Fitting a minibinder to a phage family protein

A protein surface that mixes oily and charged side chains poses a chemical dilemma: covering the oily groups is favorable, but a polar group stripped of its water needs a new partner. The target here, a phage family protein, presented such a site, with isoleucines and tyrosines lying among lysines and acidic residues.

The target sequence was: MSNTEQQIEKEIQDKGLNAPRLTPDYIDSKIHAIRYLTGDVSPAFANEDYFSTADKSTPCLTICILTLENGFTVTGESACASPENFDKIIGQKIAYENARNKIWQLEGYLLKEKLYNA

The starting 90-residue minibinder was: RSRAEFKALFSSALDAELAELLAEAFAEAEDDDGEDGPFGGDFSEEELREFLEKFAKDSTLKSMARNELKQGQMSPEDLKELFRSVLAMV

Co-folded model of the target and the binder:
Amino acid sequence: MSNTEQQIEKEIQDKGLNAPRLTPDYIDSKIHAIRYLTGDVSPAFANEDYFSTADKSTPCLTICILTLENGFTVTGESACASPENFDKIIGQKIAYENARNKIWQLEGYLLKEKLYNA
Amino acid sequence: RSRAEFKALFSSALDAELAELLAEAFAEAEDDDGEDGPFGGDFSEEELREFLEKFAKDSTLKSMARNELKQGQMSPEDLKELFRSVLAMV
């Protein structure tokens, strides 16, 4: 392979491959911390009972808070129709996926901007 | 069951990083009880293999668990809840 072809390949890779590809693993690498809340600012999150009463529908709510490696935060939510159908892990899974989808959007915008300005 | 034995089992279906993390968590939970099975005899070997089969198929659960485990945010009780919930999945 000639030196010119190697330079062209490097430039193509720099323009297209120096920007990270959006893969599930890449998106997950951006997550620094995970926190979950249930209910109306539930005691598990606040550690104090300033919020001593909650609507019955609020216990079916799960909020996932993702802190990204750069300190930015995103959230996702899930809800069930009644407390009897509540499953902690399923609620967390849905809320996590909804929060994680926002990272996909943020990273997609960043990649587009990088390619536009290249 | 030791961490190495858990790791060997989990490596059959999970990538190396997740298998290591999960093996450490299961070993820690088992040490608290000192009994047969992964949680002091609460669950059988068959249930553990069923958990692995279902967990390995769910990319969202794997992603979720990986991040929680890397941050040291999965207590033995959290692991039990994950285990039970996964076994209940279709």

None of these binders was made or assayed, so all structures and binding effects are predictions.

The binder's helix 4 lay across the site, reaching from target K93 and Y96 on a helix to target I34 and Y36 on a strand, while its helix 5 met target D87, K88 and I89. Each mutant carried one change to the baseline, the best binder up to that point.

The first change was T60A, at a helix 4 threonine that rested against target K93. It produced weaker predicted binding and was dropped. The mutant could not be placed reliably on the target, so its contacts were unknown, but alanine may have been too small to preserve the packing.

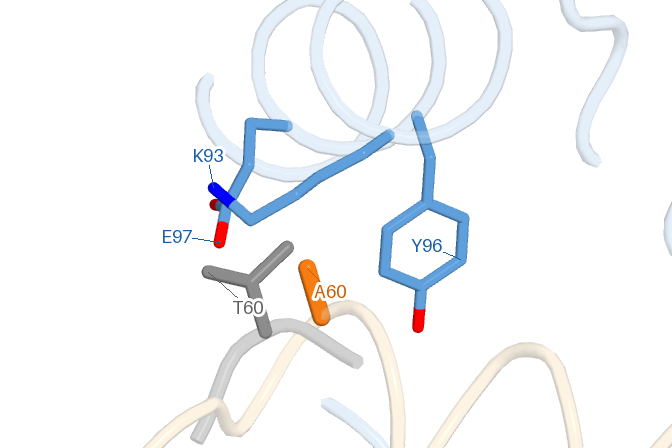
T60A is shown with the old side chain in gray, the new one in orange and target K93, Y96 and E97 in blue. Each close-up shows one of several predicted models, with close polar atoms joined by dashes; only those that persist from model to model count as bonds in the text.

G40D altered a loop glycine with no lasting target contact. In the predictions, it appeared neutral and was not kept. The aspartate found no partner either, probably because it lay too far from the target.

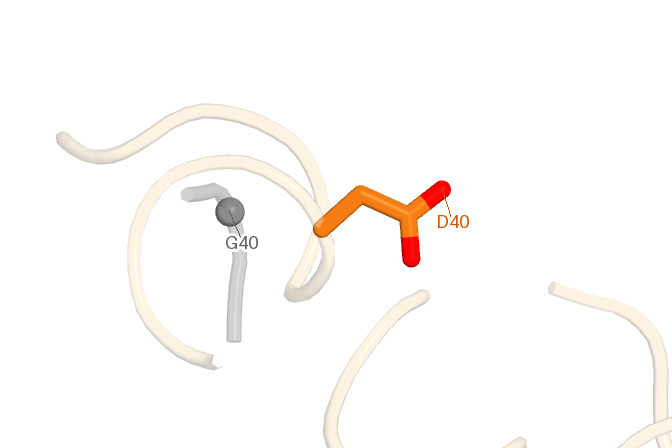
G40D is shown with the old binder laid onto the new pose and no target residue close enough to draw.

Q73L replaced a loop glutamine that grazed target I34 and R35. Relative to the baseline, it was predicted to bind about the same, and was set aside. Leucine only brushed I34, apparently burying little, and a new contact between binder T60 and target E97 brought no evident benefit.

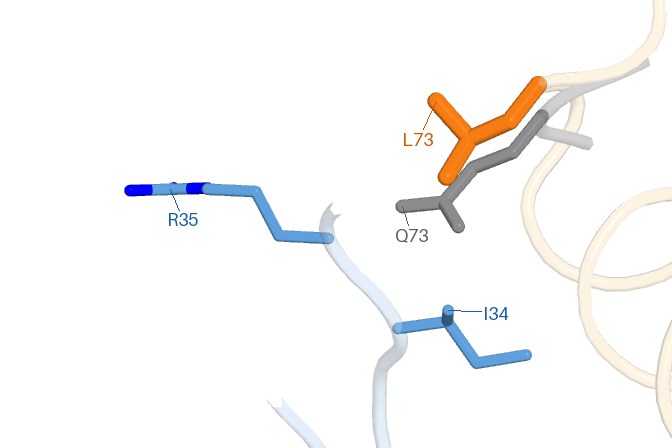
Q73L is shown beside target I34 and R35.

M64I changed a helix 4 methionine that lay against target Q92, K93 and Y96. With isoleucine present, modelled binding appeared diminished, so methionine stayed. No trustworthy bound arrangement emerged. Isoleucine is shorter and branches next to the backbone, so it may have lacked the necessary reach.

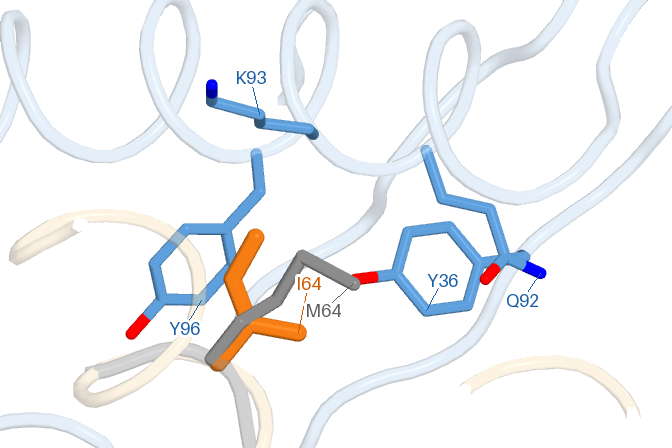
M64I is shown laid onto the earlier design's pose, with target Y36, Q92, K93 and Y96.

E68M replaced a helix 4 glutamate that hydrogen-bonded to target Y36. The result was far tighter predicted binding, and this mutant became the baseline. Methionine packed against target I34 and Y36, while binder T60 gained a hydrogen bond to target E97. Burying a carboxylate is costly, and a flexible nonpolar chain probably suited this patch of strand much better.

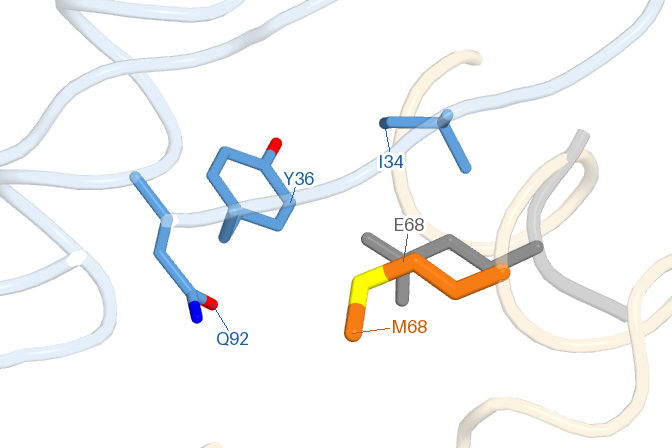
E68M is shown with target I34, Y36 and Q92.

L61G removed a helix 4 side chain that leaned on target K93. By the calculations, it appeared to compromise binding and was discarded. Glycine scarcely reached K93, and binder S85 lost its hydrogen bond to target D87. Both lost packing and glycine's tendency to loosen helices may have contributed.

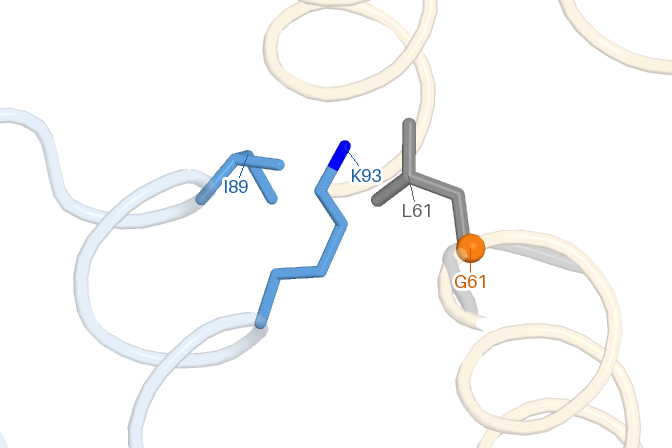
L61G is shown with target I89 and K93.

M64I was then tried alongside M68, in a baseline where binder M64 touched target Y36 as well as Q92, K93 and Y96. Against that baseline, it was predicted to bind far worse, and methionine was retained. Again no dependable placement was found, suggesting that this position needed a particular shape as well as hydrophobicity.

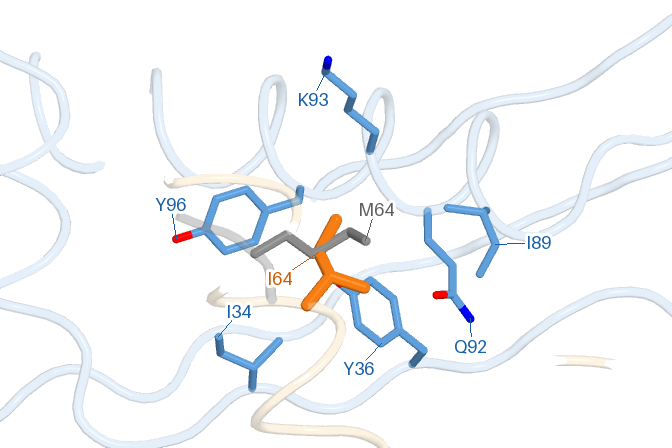
M64I is shown among target I34, Y36, I89, Q92, K93 and Y96.

T60V changed the threonine that now both packed against target K93 and hydrogen-bonded to target E97. With valine in place, computed binding appeared enhanced, and the change joined the baseline. Valine nestled against both residues. It resembles threonine with a methyl in place of the hydroxyl, so, taken with the alanine result, it suggested that filling this space mattered more than hydrogen bonding.

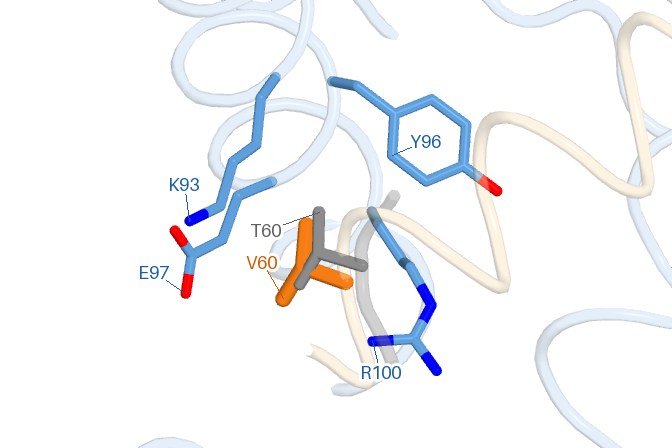
T60V is shown with target K93, Y96, E97 and R100.

Q73L was revisited, with the glutamine now touching target I34 and hydrogen-bonding to its backbone. It left predicted binding essentially unaltered and was not adopted. Leucine merely skimmed I34, so the lost bond was perhaps worth little in competition with water.

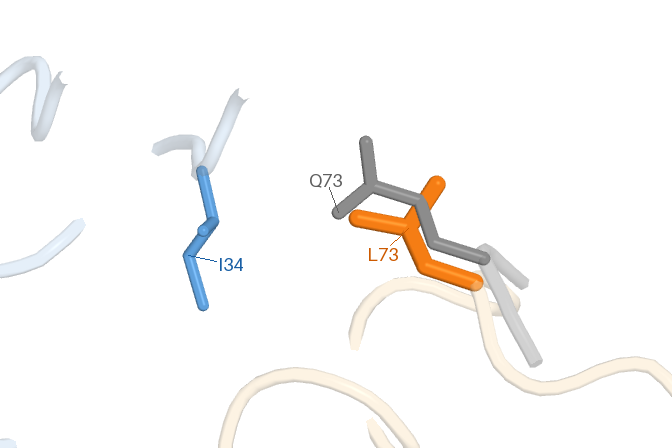
Q73L is shown next to target I34.

D58P replaced the loop aspartate just before helix 4, which formed a salt bridge with target K93. In the modelling, it appeared to compromise binding severely and was rejected. The complex had no reliable geometry. Proline both removes the charge and restricts the backbone, and either effect could have been responsible.

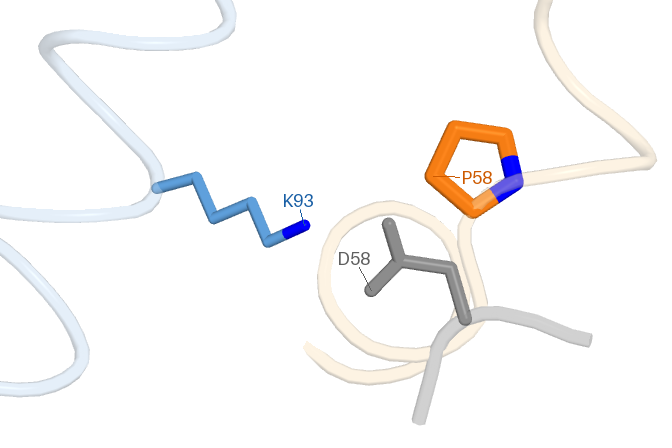
D58P is shown with target K93.

S59D changed a serine at the start of helix 4 that had no consistent target partner. The mutant was expected to bind about as well as the baseline, which stood. Aspartate touched target S2 but also approached the negative charge of target E5, so a small gain and a repulsion may have cancelled.

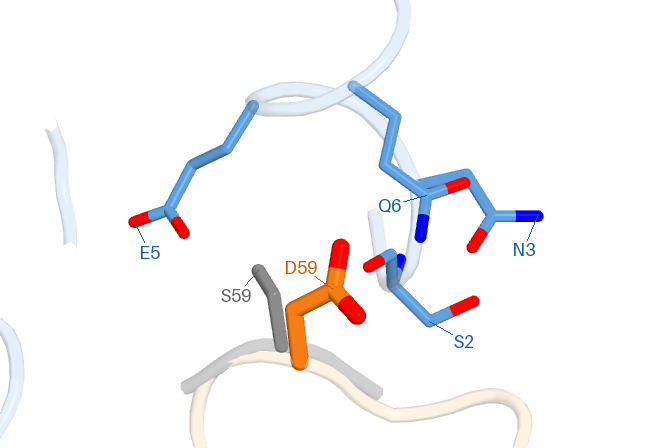
S59D is shown with target S2, N3, E5 and Q6.

N67L replaced a helix 4 asparagine that sat against target I31. In the presence of leucine, predicted binding appeared stronger, and this mutant became the baseline. Leucine contacted both I31 and target I34. Binder S63 and Q71 lost backbone hydrogen bonds with target Y96 and H32, respectively, but matching an oily side chain to the isoleucines seemingly outweighed that cost.

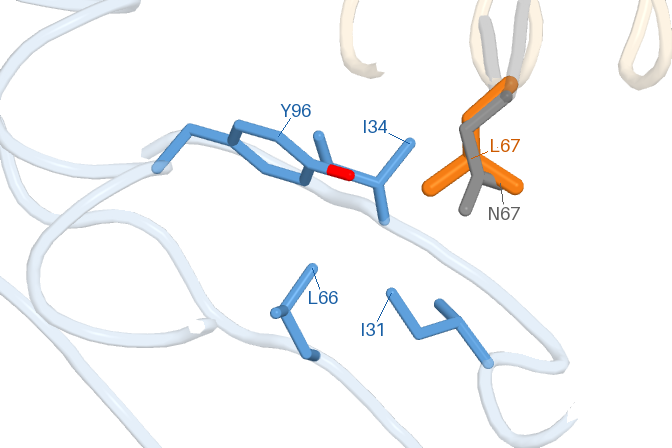
N67L is shown with target I31, I34, L66 and Y96.

L61A shortened the leucine lying against target K93. It gave weaker computed binding, so leucine remained. Alanine hardly met K93, and although binder L67 gained contact with target Y96, the binder lost its S63 hydrogen bond to target D28 and its E81 salt bridge to target K88. Since alanine favors helices, missing bulk was the likelier common explanation for this result and that of glycine.

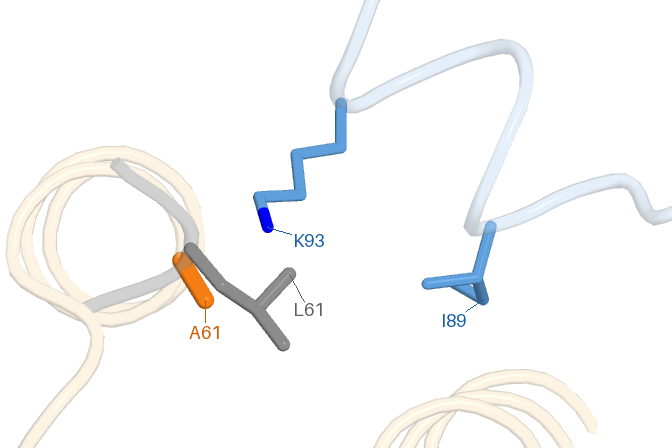
L61A is shown with target I89 and K93.

K80R exchanged a helix 5 lysine that made no sustained target contact. According to the prediction, it appeared neutral and was left out. Arginine kept the charge and likewise stayed clear of the target. Binder S63 lost its bond to target D28 here too, hinting that this loss alone did not explain L61A.

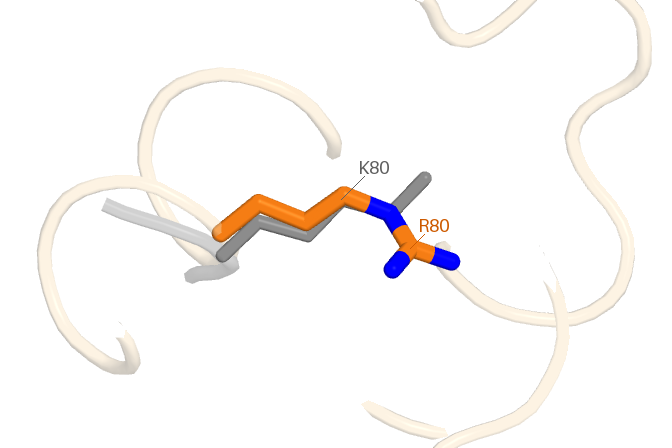
K80R is shown with no target residue near enough to draw.

M68F changed the helix 4 methionine resting on target Y36. Compared with the baseline, it was predicted to bind far worse, and methionine stayed. Phenylalanine packed against target I34 and Y36, and binder L67 and E81 gained packing on target Y96 and K88, respectively, while binder Q73 lost its bond to the I34 backbone. These contacts did not explain so large a drop, though the rigid ring may have fitted poorly where methionine could bend.

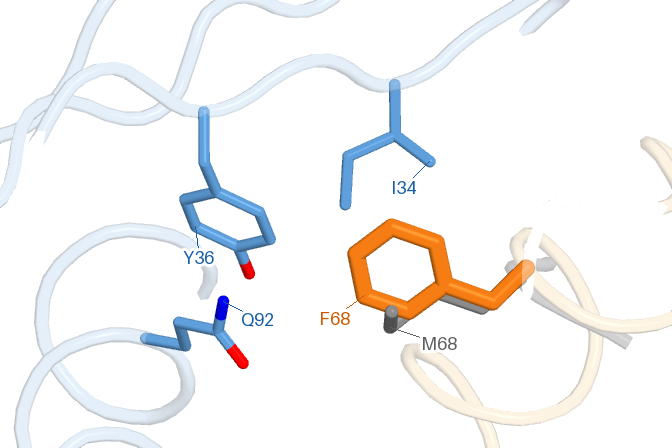
M68F is shown with target I34, Y36 and Q92.

E28A replaced a glutamate in the binder's helix 2 that had no stable target contact. With alanine there, modelled binding appeared unaffected, and the baseline held. Alanine also made no lasting contact, consistent with a position outside the interface.

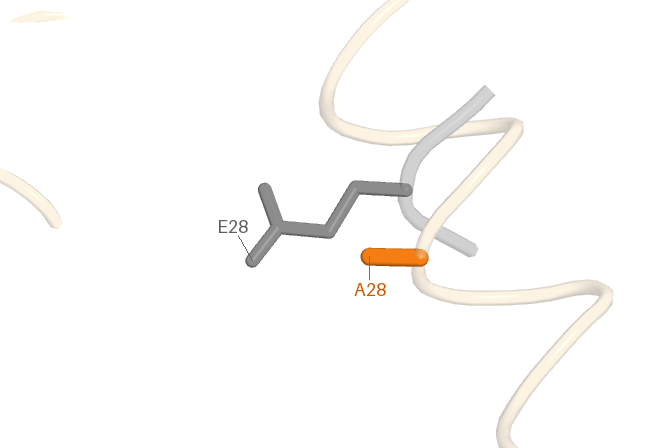
E28A is shown with no target residue within drawing range.

K62R altered a helix 4 lysine that lacked a regular target partner. It produced about the same predicted binding and was not carried forward. Arginine found no steady partner either, presumably because this position pointed away from the helix's binding face.

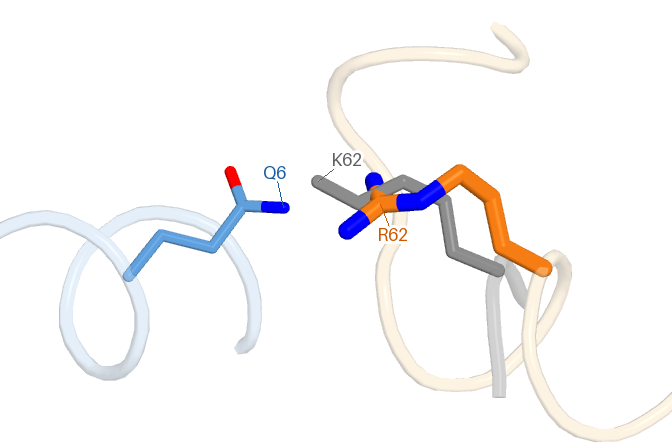
K62R is shown with target Q6.

A65V enlarged a helix 4 alanine with no persistent target contact. In the calculations, it appeared neutral, so alanine stayed. Valine did not engage the target. Binder Q71 regained its bond to the backbone of target H32 while binder E81 lost contact with target I89, shifts that may have been minor or offsetting.

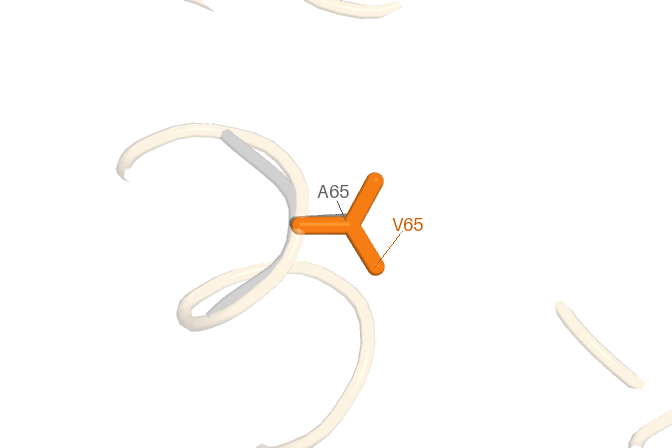
A65V is shown with no target residue close enough to include.

D33P replaced a helix 2 aspartate that had no firm contact with the target. Relative to the baseline, it was expected to bind about the same, and was not retained. Proline made no steady contact, and any backbone disturbance was probably too remote to matter.

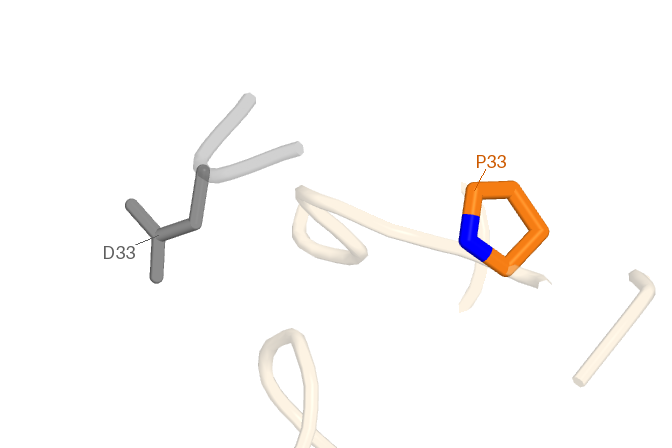
D33P is shown with the old binder laid onto the new pose and no target residue near enough to draw.

The best design overall combined E68M, T60V and N67L. It was predicted to bind far better than the starting binder, with a confidently modelled interface.

Its sequence was: RSRAEFKALFSSALDAELAELLAEAFAEAEDDDGEDGPFGGDFSEEELREFLEKFAKDSVLKSMARLMLKQGQMSPEDLKELFRSVLAMV

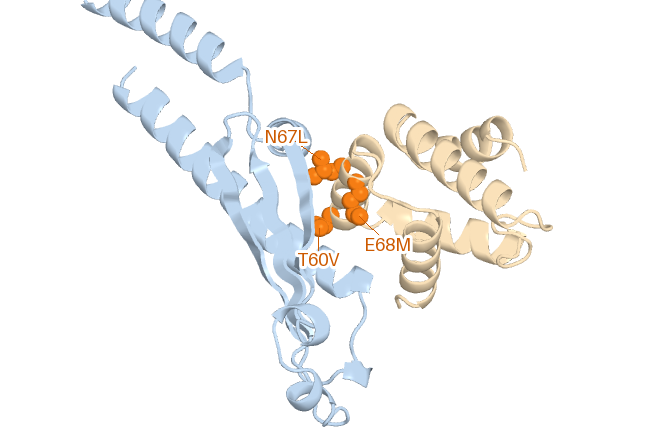
The whole final complex is shown with the target in pale blue, the binder in pale orange and the side chains changed by T60V, N67L and E68M as orange spheres.

For this target, the predictions favored a nonpolar face of well-fitted side chains on the binder's helix 4. That meant valine at 60 against target K93, Y96 and E97, leucine at 61 against K93, and leucine at 67 against target I31 and I34. Flexible methionines suited position 64, against target Q92, K93 and Y96, and position 68, against target Y36.

Polar contacts surrounded that face. Binder D58 paired with target K93, binder S63 bonded to target D28 and Y96, and binder Q71 and Q73 bonded to the backbone of target I34, although Q73 seemed replaceable. On helix 5, D78 and E81 paired with target K88, L82 covered target I89, and S85 bonded to target D87, though none of these positions was varied.

The predictions argued against shrinking binder positions 60 or 61, and against proline at 58, isoleucine at 64, and glutamate or phenylalanine at 68. Changes away from the binding face offered no predicted gain.